Editing a nanobody against a bacterial HIT domain-containing protein

The starting design is a 119-residue nanobody that sits against a bacterial HIT domain-containing protein using all three of its CDR loops. Every structure here is a prediction, and whatever is said about binding is inferred from those structures, with nothing measured.

Target sequence: MNQDCIFCKIIAKQIPGKFIQETDDLIVIADIAPKAPIHYLIIPKKHIKNIQSTTDADQAMLGNILLMAKKLSQDLSGSQEFKLVSNNGASVGQSVFHLHVHFLAGKNLHFQV

Starting nanobody: EVQLVESGGGLVQPGRSLTLSCAASGFLSRFYARGWYRQAPGKQRELVAAIDGGDTDYADSVKGRFTISRDNAKNSIYLQMNSLRPEDTALYYCARLRPGIGPLREPVWGQGTQVTVSS

Backbone model:
């Protein structure tokens, strides 16, 4: 755990978060500044800066992120459609240096890639 | 509201060193990555270095020469610039990155400090 990381503090329950789900290796929290009607963050408990810093040993955890997105989509009312966004590097918009994936759902999801 | 105040710029000869400082104010300044960007004349503003907690991110052009650090008690970040080259000449901006997805949100910017590397 990195004690100066905001997500590590939320995982350790040292500061509050709006928990949606928790598993052995992941948490899911609501984003405090949502950019969509549903905006969750899927966050590994292991502190890894970005995808570039992962190794083959992380394969199961990385797969569990995508399977968590499937689980979250099953709880949506109406359409089960969603976007996943992961920013991996400060120059492309990563503002917290702990790997996380945005889960975005609901109407008006018009983000260009 | 975040206010960012840079200092430490100047004129130096190639191969010399400078340290830039940036003091931040505001409630959430340490919760998000902070860093340094630079803009040379006629060029786009580019990331130089960023820090969040114990993790750092550097532009390839400065790896091994520049070191970003923080002092949480002073709510400050620093850029140690060693082995300076003429191509490092630029206006250097302190920045606090903002959370966002889709189109990149601009960081909160300081006013900039000039670094000129010239014989």
């Amino acid at each position: 755990m990195n004690q100066d990381c905001i997500f590590c503090k939320i995982i350790a329950k040292q500061i509050p978060g709006k928990f949606i789900q928790e598993t052995d290796d992941l948490i899911v929290i609501a984003d405090i500044a949502p950019k969509a009607p549903i905006h969750y963050l899927i966050i590994p408990k292991k502190h890894i800066k970005n995808i570039q810093s992962t190794t083959d040993a992380d394969q199961a955890m990385l797969g569990n992120i995508l399977l968590m997105a499937k689980k979250l989509s099953q709880d949506l009312s109406g359409s089960q459609e969603f976007k996943l966004v992961s920013n991996n590097g400060a120059s492309v918009g990563q503002s917290v240096f702990h790997l996380h994936v945005h889960f975005l759902a609901g109407k008006n999801l018009h983000f260009q890639v | 509201e975040v206010q960012l105040v840079e200092s430490g710029g100047g004129l130096v000869q190639p191969g010399r060193s400078l340290t830039l400082s940036c003091a931040a104010s505001g409630f959430l300044s340490r919760f998000y990555a902070r860093g340094w960007y630079r803009q040379a004349p006629g060029k786009q503003r580019e990331l130089v270095a960023a820090i969040d907690g114990g993790d750092t991110d550097y532009a390839d052009s400065v790896k091994g020469r520049f070191t970003i650090s923080r002092d949480n008690a002073k709510n400050s970040i620093y850029l140690q610039m060693n082995s300076l080259r003429p191509e490092d000449t630029a206006l250097y901006y302190c920045a606090r990155l903002r959370p966002g997805i889709g189109p990149l949100r601009e960081p909160v910017w300081g006013q900039g400090t000039q670094v000129t590397v010239s014989s």

Residues are numbered sequentially along each chain, without an antibody numbering scheme. In CDR1, F31 touches target I6, Y32 lies against target S95 and V96, and A33 makes a backbone-to-backbone hydrogen bond with target S95. CDR2 gathers A50, D52, D55 and D57 around target F97. In CDR3, L97 rests on target A90 and S95, while I101 reaches a largely hydrophobic patch around target V85 and L104. Each mutant is made from the best design so far, called the reference, and compared with it.

The first mutant carries D55E in CDR2, where the aspartate hydrogen-bonds to target H47 and lies against target K49 and F97. It ranks better and becomes the reference. The glutamate has the same partners, so the contacts alone do not explain the gain. Its extra methylene may let the carboxylate reach target H47 with less strain.

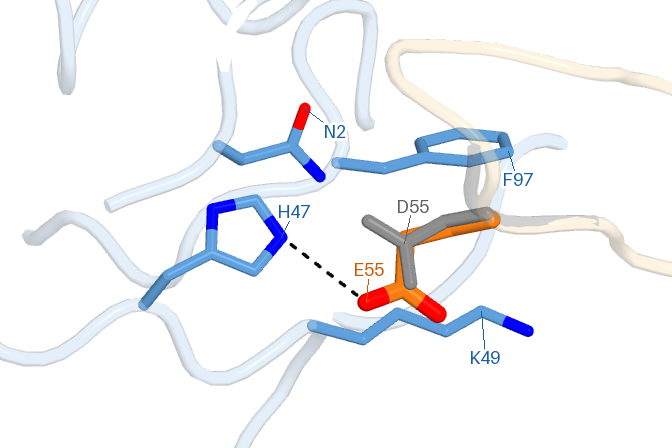
D55E with the old side chain in gray, the new one in orange, and target N2, H47, K49 and F97 in blue. Throughout, dashed lines are the polar contacts of just the one model drawn; the discussion ignores those that don't recur across predictions.

I101V shortens the CDR3 residue that touches target K35, H39, V85, H102 and L104. Predicted affinity is about the same, and the reference stays. Valine gives up target H39, picks up F111 and keeps the rest, which suggests that either branched hydrophobic side chain serves this patch.

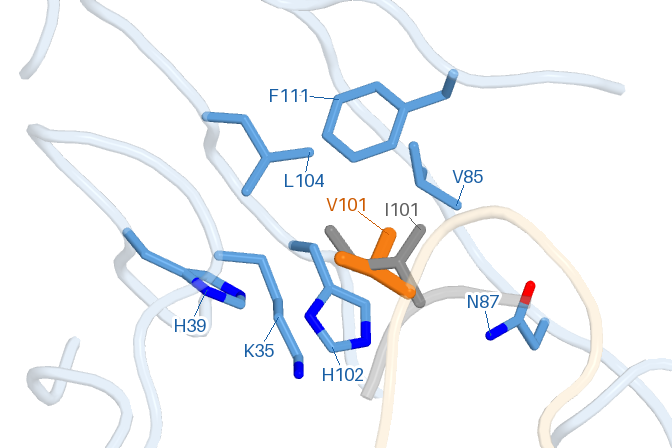
I101V among target K35, H39, V85, H102, L104 and F111.

The next mutant combines D52N, D57L and G102Y. The two CDR2 aspartates flank target F97, with D52 hydrogen-bonding to its backbone and D57 to the backbone of target A90. G102 in CDR3 only grazes target N87, V92 and G93. This is a far poorer predicted binder, and it cannot be placed reliably on the target, so there are no new contacts to read. A leucine side chain cannot make the hydrogen bond that D57 makes, but any of the three edits could be responsible.

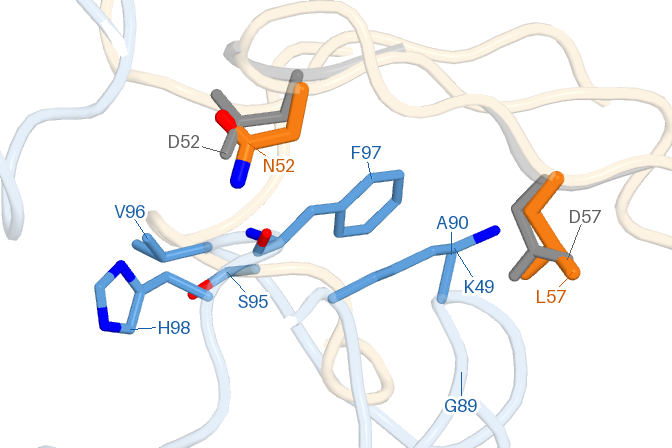
D57L and D52N laid onto the earlier design's pose, near target K49, A90, S95 and F97.

L97Y puts an aromatic ring in CDR3 where leucine rests on target A90 and S95. The mutant ranks worse. Tyrosine keeps both partners and adds a hydrogen bond to the backbone of target A90, while binder F31 gains target K9. These contacts do not account for the loss, though the ring may be awkward to fit so close to the target loop.

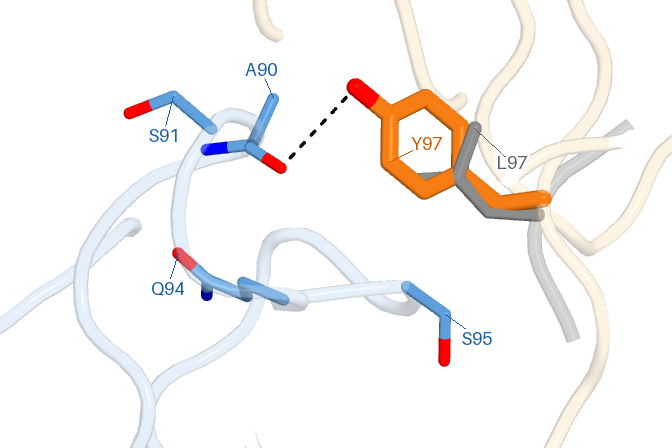
L97Y beside target A90, S91, Q94 and S95.

E55D, D57G and L97Q come together. In the reference, E55 hydrogen-bonds to target H47, D57 bonds to the backbone of target A90, both touch target F97, and L97 covers target A90 and S95. Predicted affinity is far lower, and no dependable pose emerges. E55D undoes an earlier gain, glycine removes the side chain at 57, and glutamine makes a hydrophobic contact polar, but their shares cannot be separated.

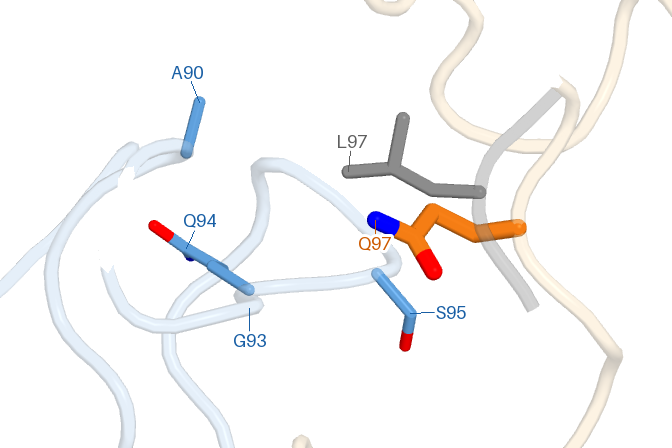
L97Q with target A90, G93, Q94 and S95.

R105G removes a CDR3 arginine whose positive charge sits near that of target K35. The result is a poorer predicted binder. Glycine makes no lasting contact with the target, and binder I101 loses target V85. Any relief from charge repulsion seems to be outweighed, perhaps because glycine loosens the loop.

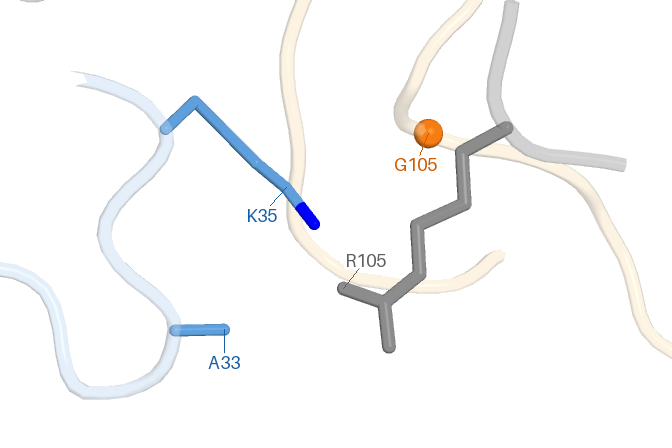
R105G near target A33 and K35.

Another mutant joins I51W and D52N in CDR2 with P99Q in CDR3. I51 only brushes target F97, D52 hydrogen-bonds to that residue's backbone, and P99 is in marginal contact with target S95. The combination ranks worse. The pose shifts, with W51 meeting target D4 and binder R30 forming a salt bridge to it. N52 keeps the hydrogen bond and Q99 stays marginal. However, binder A33 loses its backbone bond to target S95 and its contact with F97, and binder Y32 leaves target V96. That disturbance of CDR1 may be the cost, though it cannot be pinned on one edit.

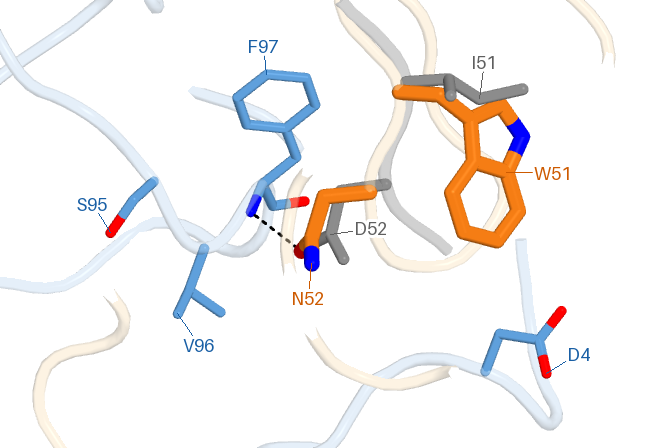
D52N and I51W with target D4, S95, V96 and F97.

G100P, I101V and E106H all fall in CDR3. G100 skims target N87, G93, S95 and H102, I101 occupies the patch around target V85 and L104, and E106 has no persistent partner. Predicted affinity is higher, and all three edits pass into the reference. The nanobody settles differently: P100 lies on target V96, V101 moves to target D31 and L41, and H106 remains without a steady contact. In CDR1, R30 gains a salt bridge to target D4, and F31 gains target D4 and I15. Proline may stiffen the loop into a shape that suits this pose. I101V alone was neutral, but its role in this combination is unresolved, as are those of the other two edits.

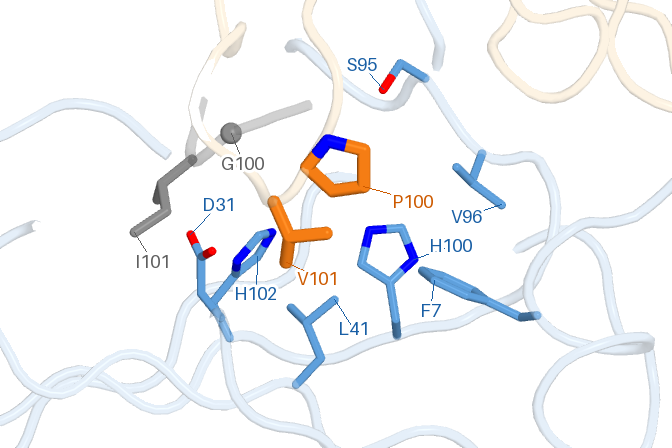
I101V and G100P, with the old binder laid onto the new pose, near target F7, D31, L41 and V96.

A50L, D52L and P100H follow. Binder A50 and D52 both touch target F97, with D52 also bonding to its backbone, and P100 sits on target V96. This mutant ranks far worse. Both leucines touch target F97 and L50 reaches target A90, but the hydrogen bond from position 52 is gone. Binder H100 makes only glancing contacts, Y32 loses target I6 and V96, and F31 loses target I15. The missing hydrogen bond and the missing proline are both plausible causes.

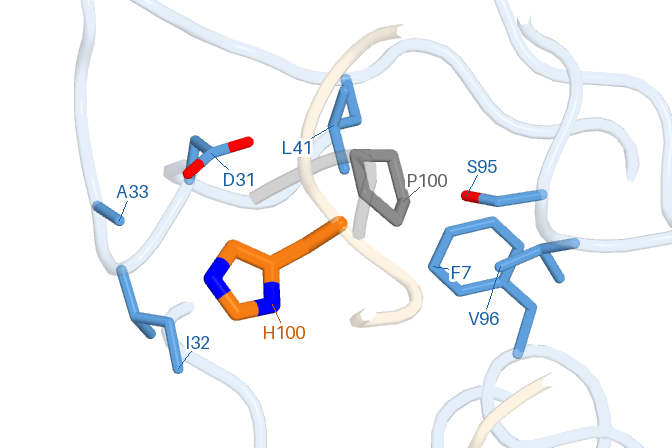
P100H among target F7, D31, I32, A33, L41 and V96.

A33I enlarges the CDR1 alanine that fits against target S95 and F97 and pairs with the S95 backbone. Predicted affinity is far lower. Isoleucine still touches both residues, but the backbone hydrogen bond disappears. Binder Y32 loses target I6 and V96 and L97 loses target A90, while P100 gains target F7, I32 and L41. The branched side chain probably holds the two backbones apart where a methyl group lets them meet.

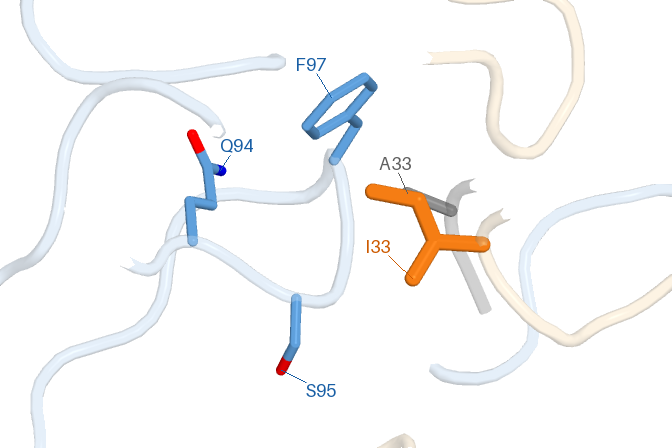
A33I against target Q94, S95 and F97.

D52I changes only the aspartate that touches target F97 and hydrogen-bonds to its backbone. The mutant is a far poorer predicted binder. Isoleucine keeps the contact without the bond, and nearby binder A50 loses target F97 while E55 loses its packing against target K49. Hydrophobic contact appears to be no substitute for a polar group here, which fits the earlier mutant containing L52. N52 did preserve the bond in one mutant, but was only tried alongside other edits.

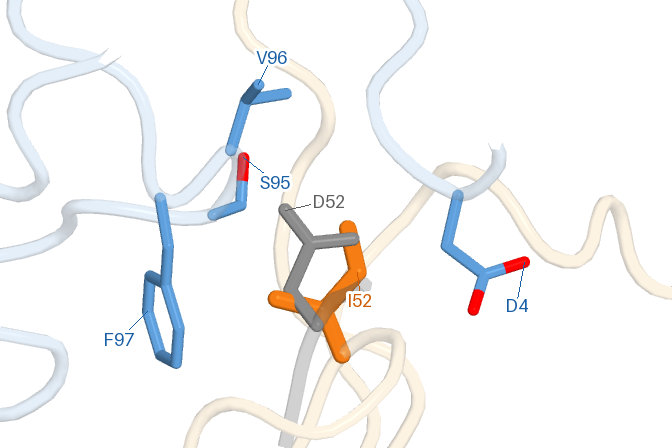
D52I with target D4, S95, V96 and F97.

The next mutant carries R34M, L97M and G102L. R34 in CDR1 has no regular target partner, L97 lies on target A90 and S95, and the backbone of G102 now hydrogen-bonds to target D31. It ranks far worse. In a shifted pose, M34 still makes no steady contact, M97 keeps only target S95, and L102 trades the hydrogen bond for contact with target I6. Binder F31 loses target D4, I6 and I15, and R98 comes near the like charge of target K35. L102 may be displacing F31, although the three edits are confounded.

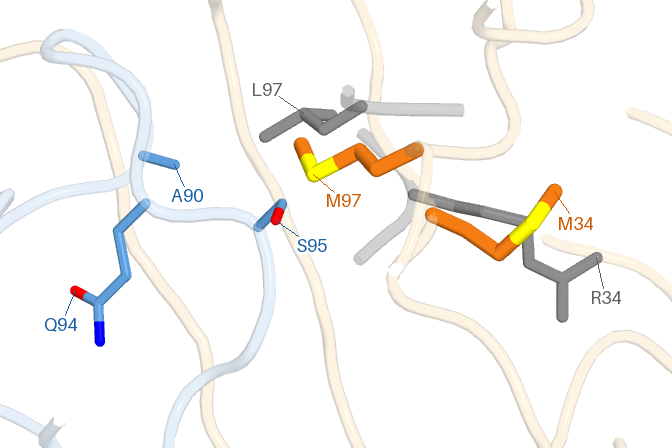
L97M and R34M with target A90, Q94 and S95.

F31Y adds a hydroxyl to the CDR1 ring that lies against target D4, I6, K9 and I15. This is a better predicted binder, and it takes over as the reference. Tyrosine keeps target D4, I6 and I15, drops K9 and shows no new hydrogen bond, so the contacts leave the gain unexplained. A ring with a polar tip may suit a surface that mixes isoleucines with charged residues.

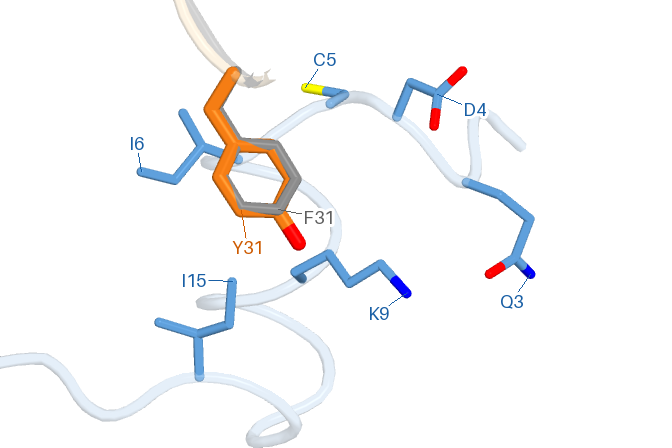
F31Y beside target D4, I6, K9 and I15.

G102L is now made alone, at the glycine whose backbone bonds to target D31. Predicted affinity is lower. The bond is lost, and leucine only grazes target I6 and I32. Binder P100 gains target I32 and L41, but A33 parts from target S95 and Y32 from target V96. Glycine probably permits a close approach or a backbone turn that leucine cannot match.

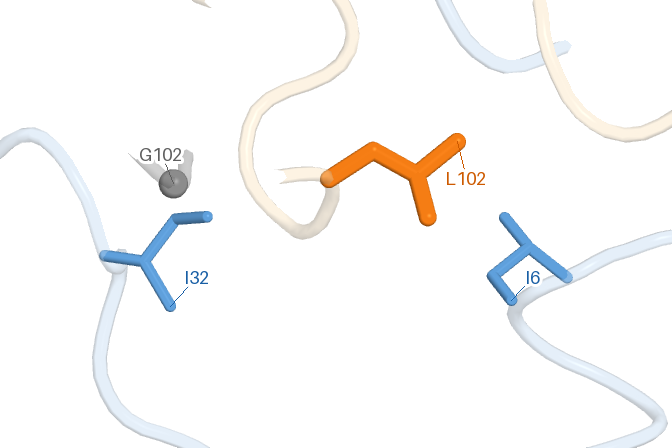
G102L, with the old binder laid onto the new pose, near target I6 and I32.

G53K places a long, positive side chain in CDR2, where the glycine backbone hydrogen-bonds to target N2. The mutant ranks far worse. Lysine lies against target D4 without forming a salt bridge, the bond to target N2 is gone, and binder P103 loses target A33. This turn may depend on the small size or backbone freedom of glycine.

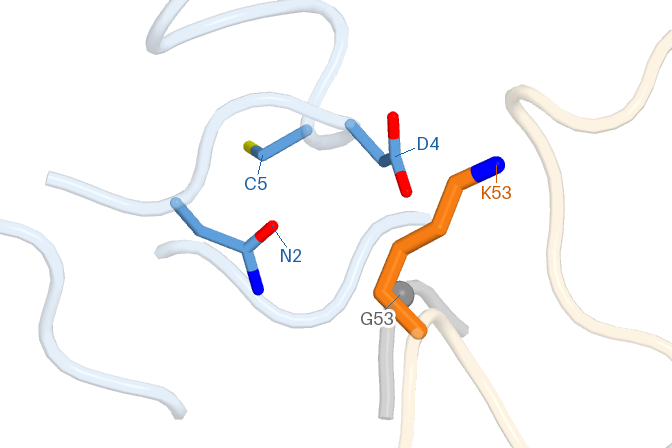
G53K with target N2, D4 and C5.

P100W swaps the CDR3 proline resting on target V96 for a large aromatic residue. Predicted affinity is far lower. Tryptophan spreads across target I6, F7, D31, L41 and V96, and binder R98 gains a salt bridge to target D31. Yet binder A33 loses its hydrogen bond and packing with target S95, and Y32 loses target V96. The ring seems to gain its contacts by prying CDR1 away from the target loop.

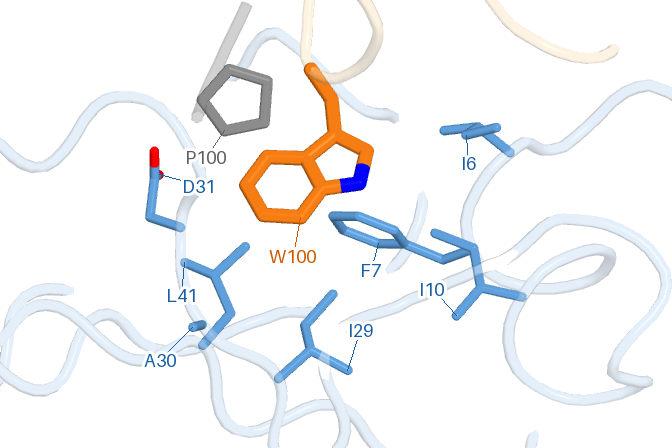
P100W, with the old binder laid onto the new pose, among target I6, F7, D31 and L41.

The best design overall is the reference reached with F31Y. It carries F31Y, D55E, G100P, I101V and E106H, ranks far better than the start, and has a confidently predicted interface.

Final nanobody: EVQLVESGGGLVQPGRSLTLSCAASGFLSRYYARGWYRQAPGKQRELVAAIDGGETDYADSVKGRFTISRDNAKNSIYLQMNSLRPEDTALYYCARLRPPVGPLRHPVWGQGTQVTVSS

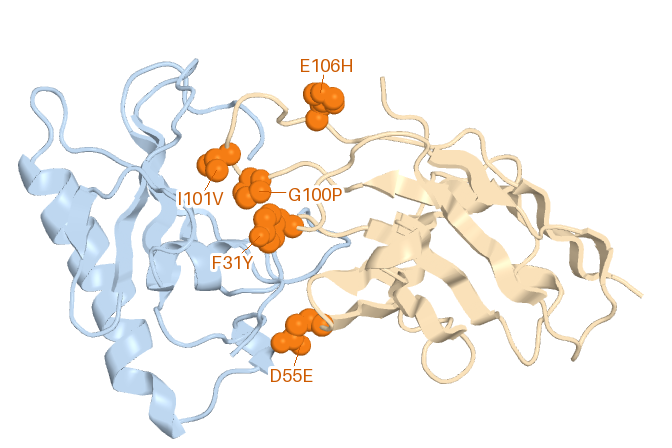
The whole final complex, with the target in pale blue, the binder in pale orange, and side chains that differ from the start as orange spheres.

The predictions favor a binder that holds closely to the target loop from A90 to F97, meeting its backbone with hydrogen bonds while surrounding the F97 ring. On the binder, that means a small alanine at 33, aspartate at 52 and probably at 57, leucine rather than tyrosine at 97, and glutamate at 55 to reach target H47. Around this core they favor tyrosine at 31 against target D4, I6 and I15, and a CDR3 with proline at 100 on target V96 and valine at 101 on target D31 and L41, though that pair was gained together with H106. Glycine is preferred at binder positions 53 and 102, where the backbone bonds to target N2 and D31 respectively, and arginine is preferred to glycine at 105, where it ends up in a salt bridge with target D31.

The predictions disfavor a hydrophobic residue at binder position 52 and added bulk at 33, 53, 100 or 102. They also argue against trading the core for contacts elsewhere: every mutant seen to lose the backbone bond from binder A33 to target S95, or the contact from binder Y32 to target V96, ranks worse whatever else it gains.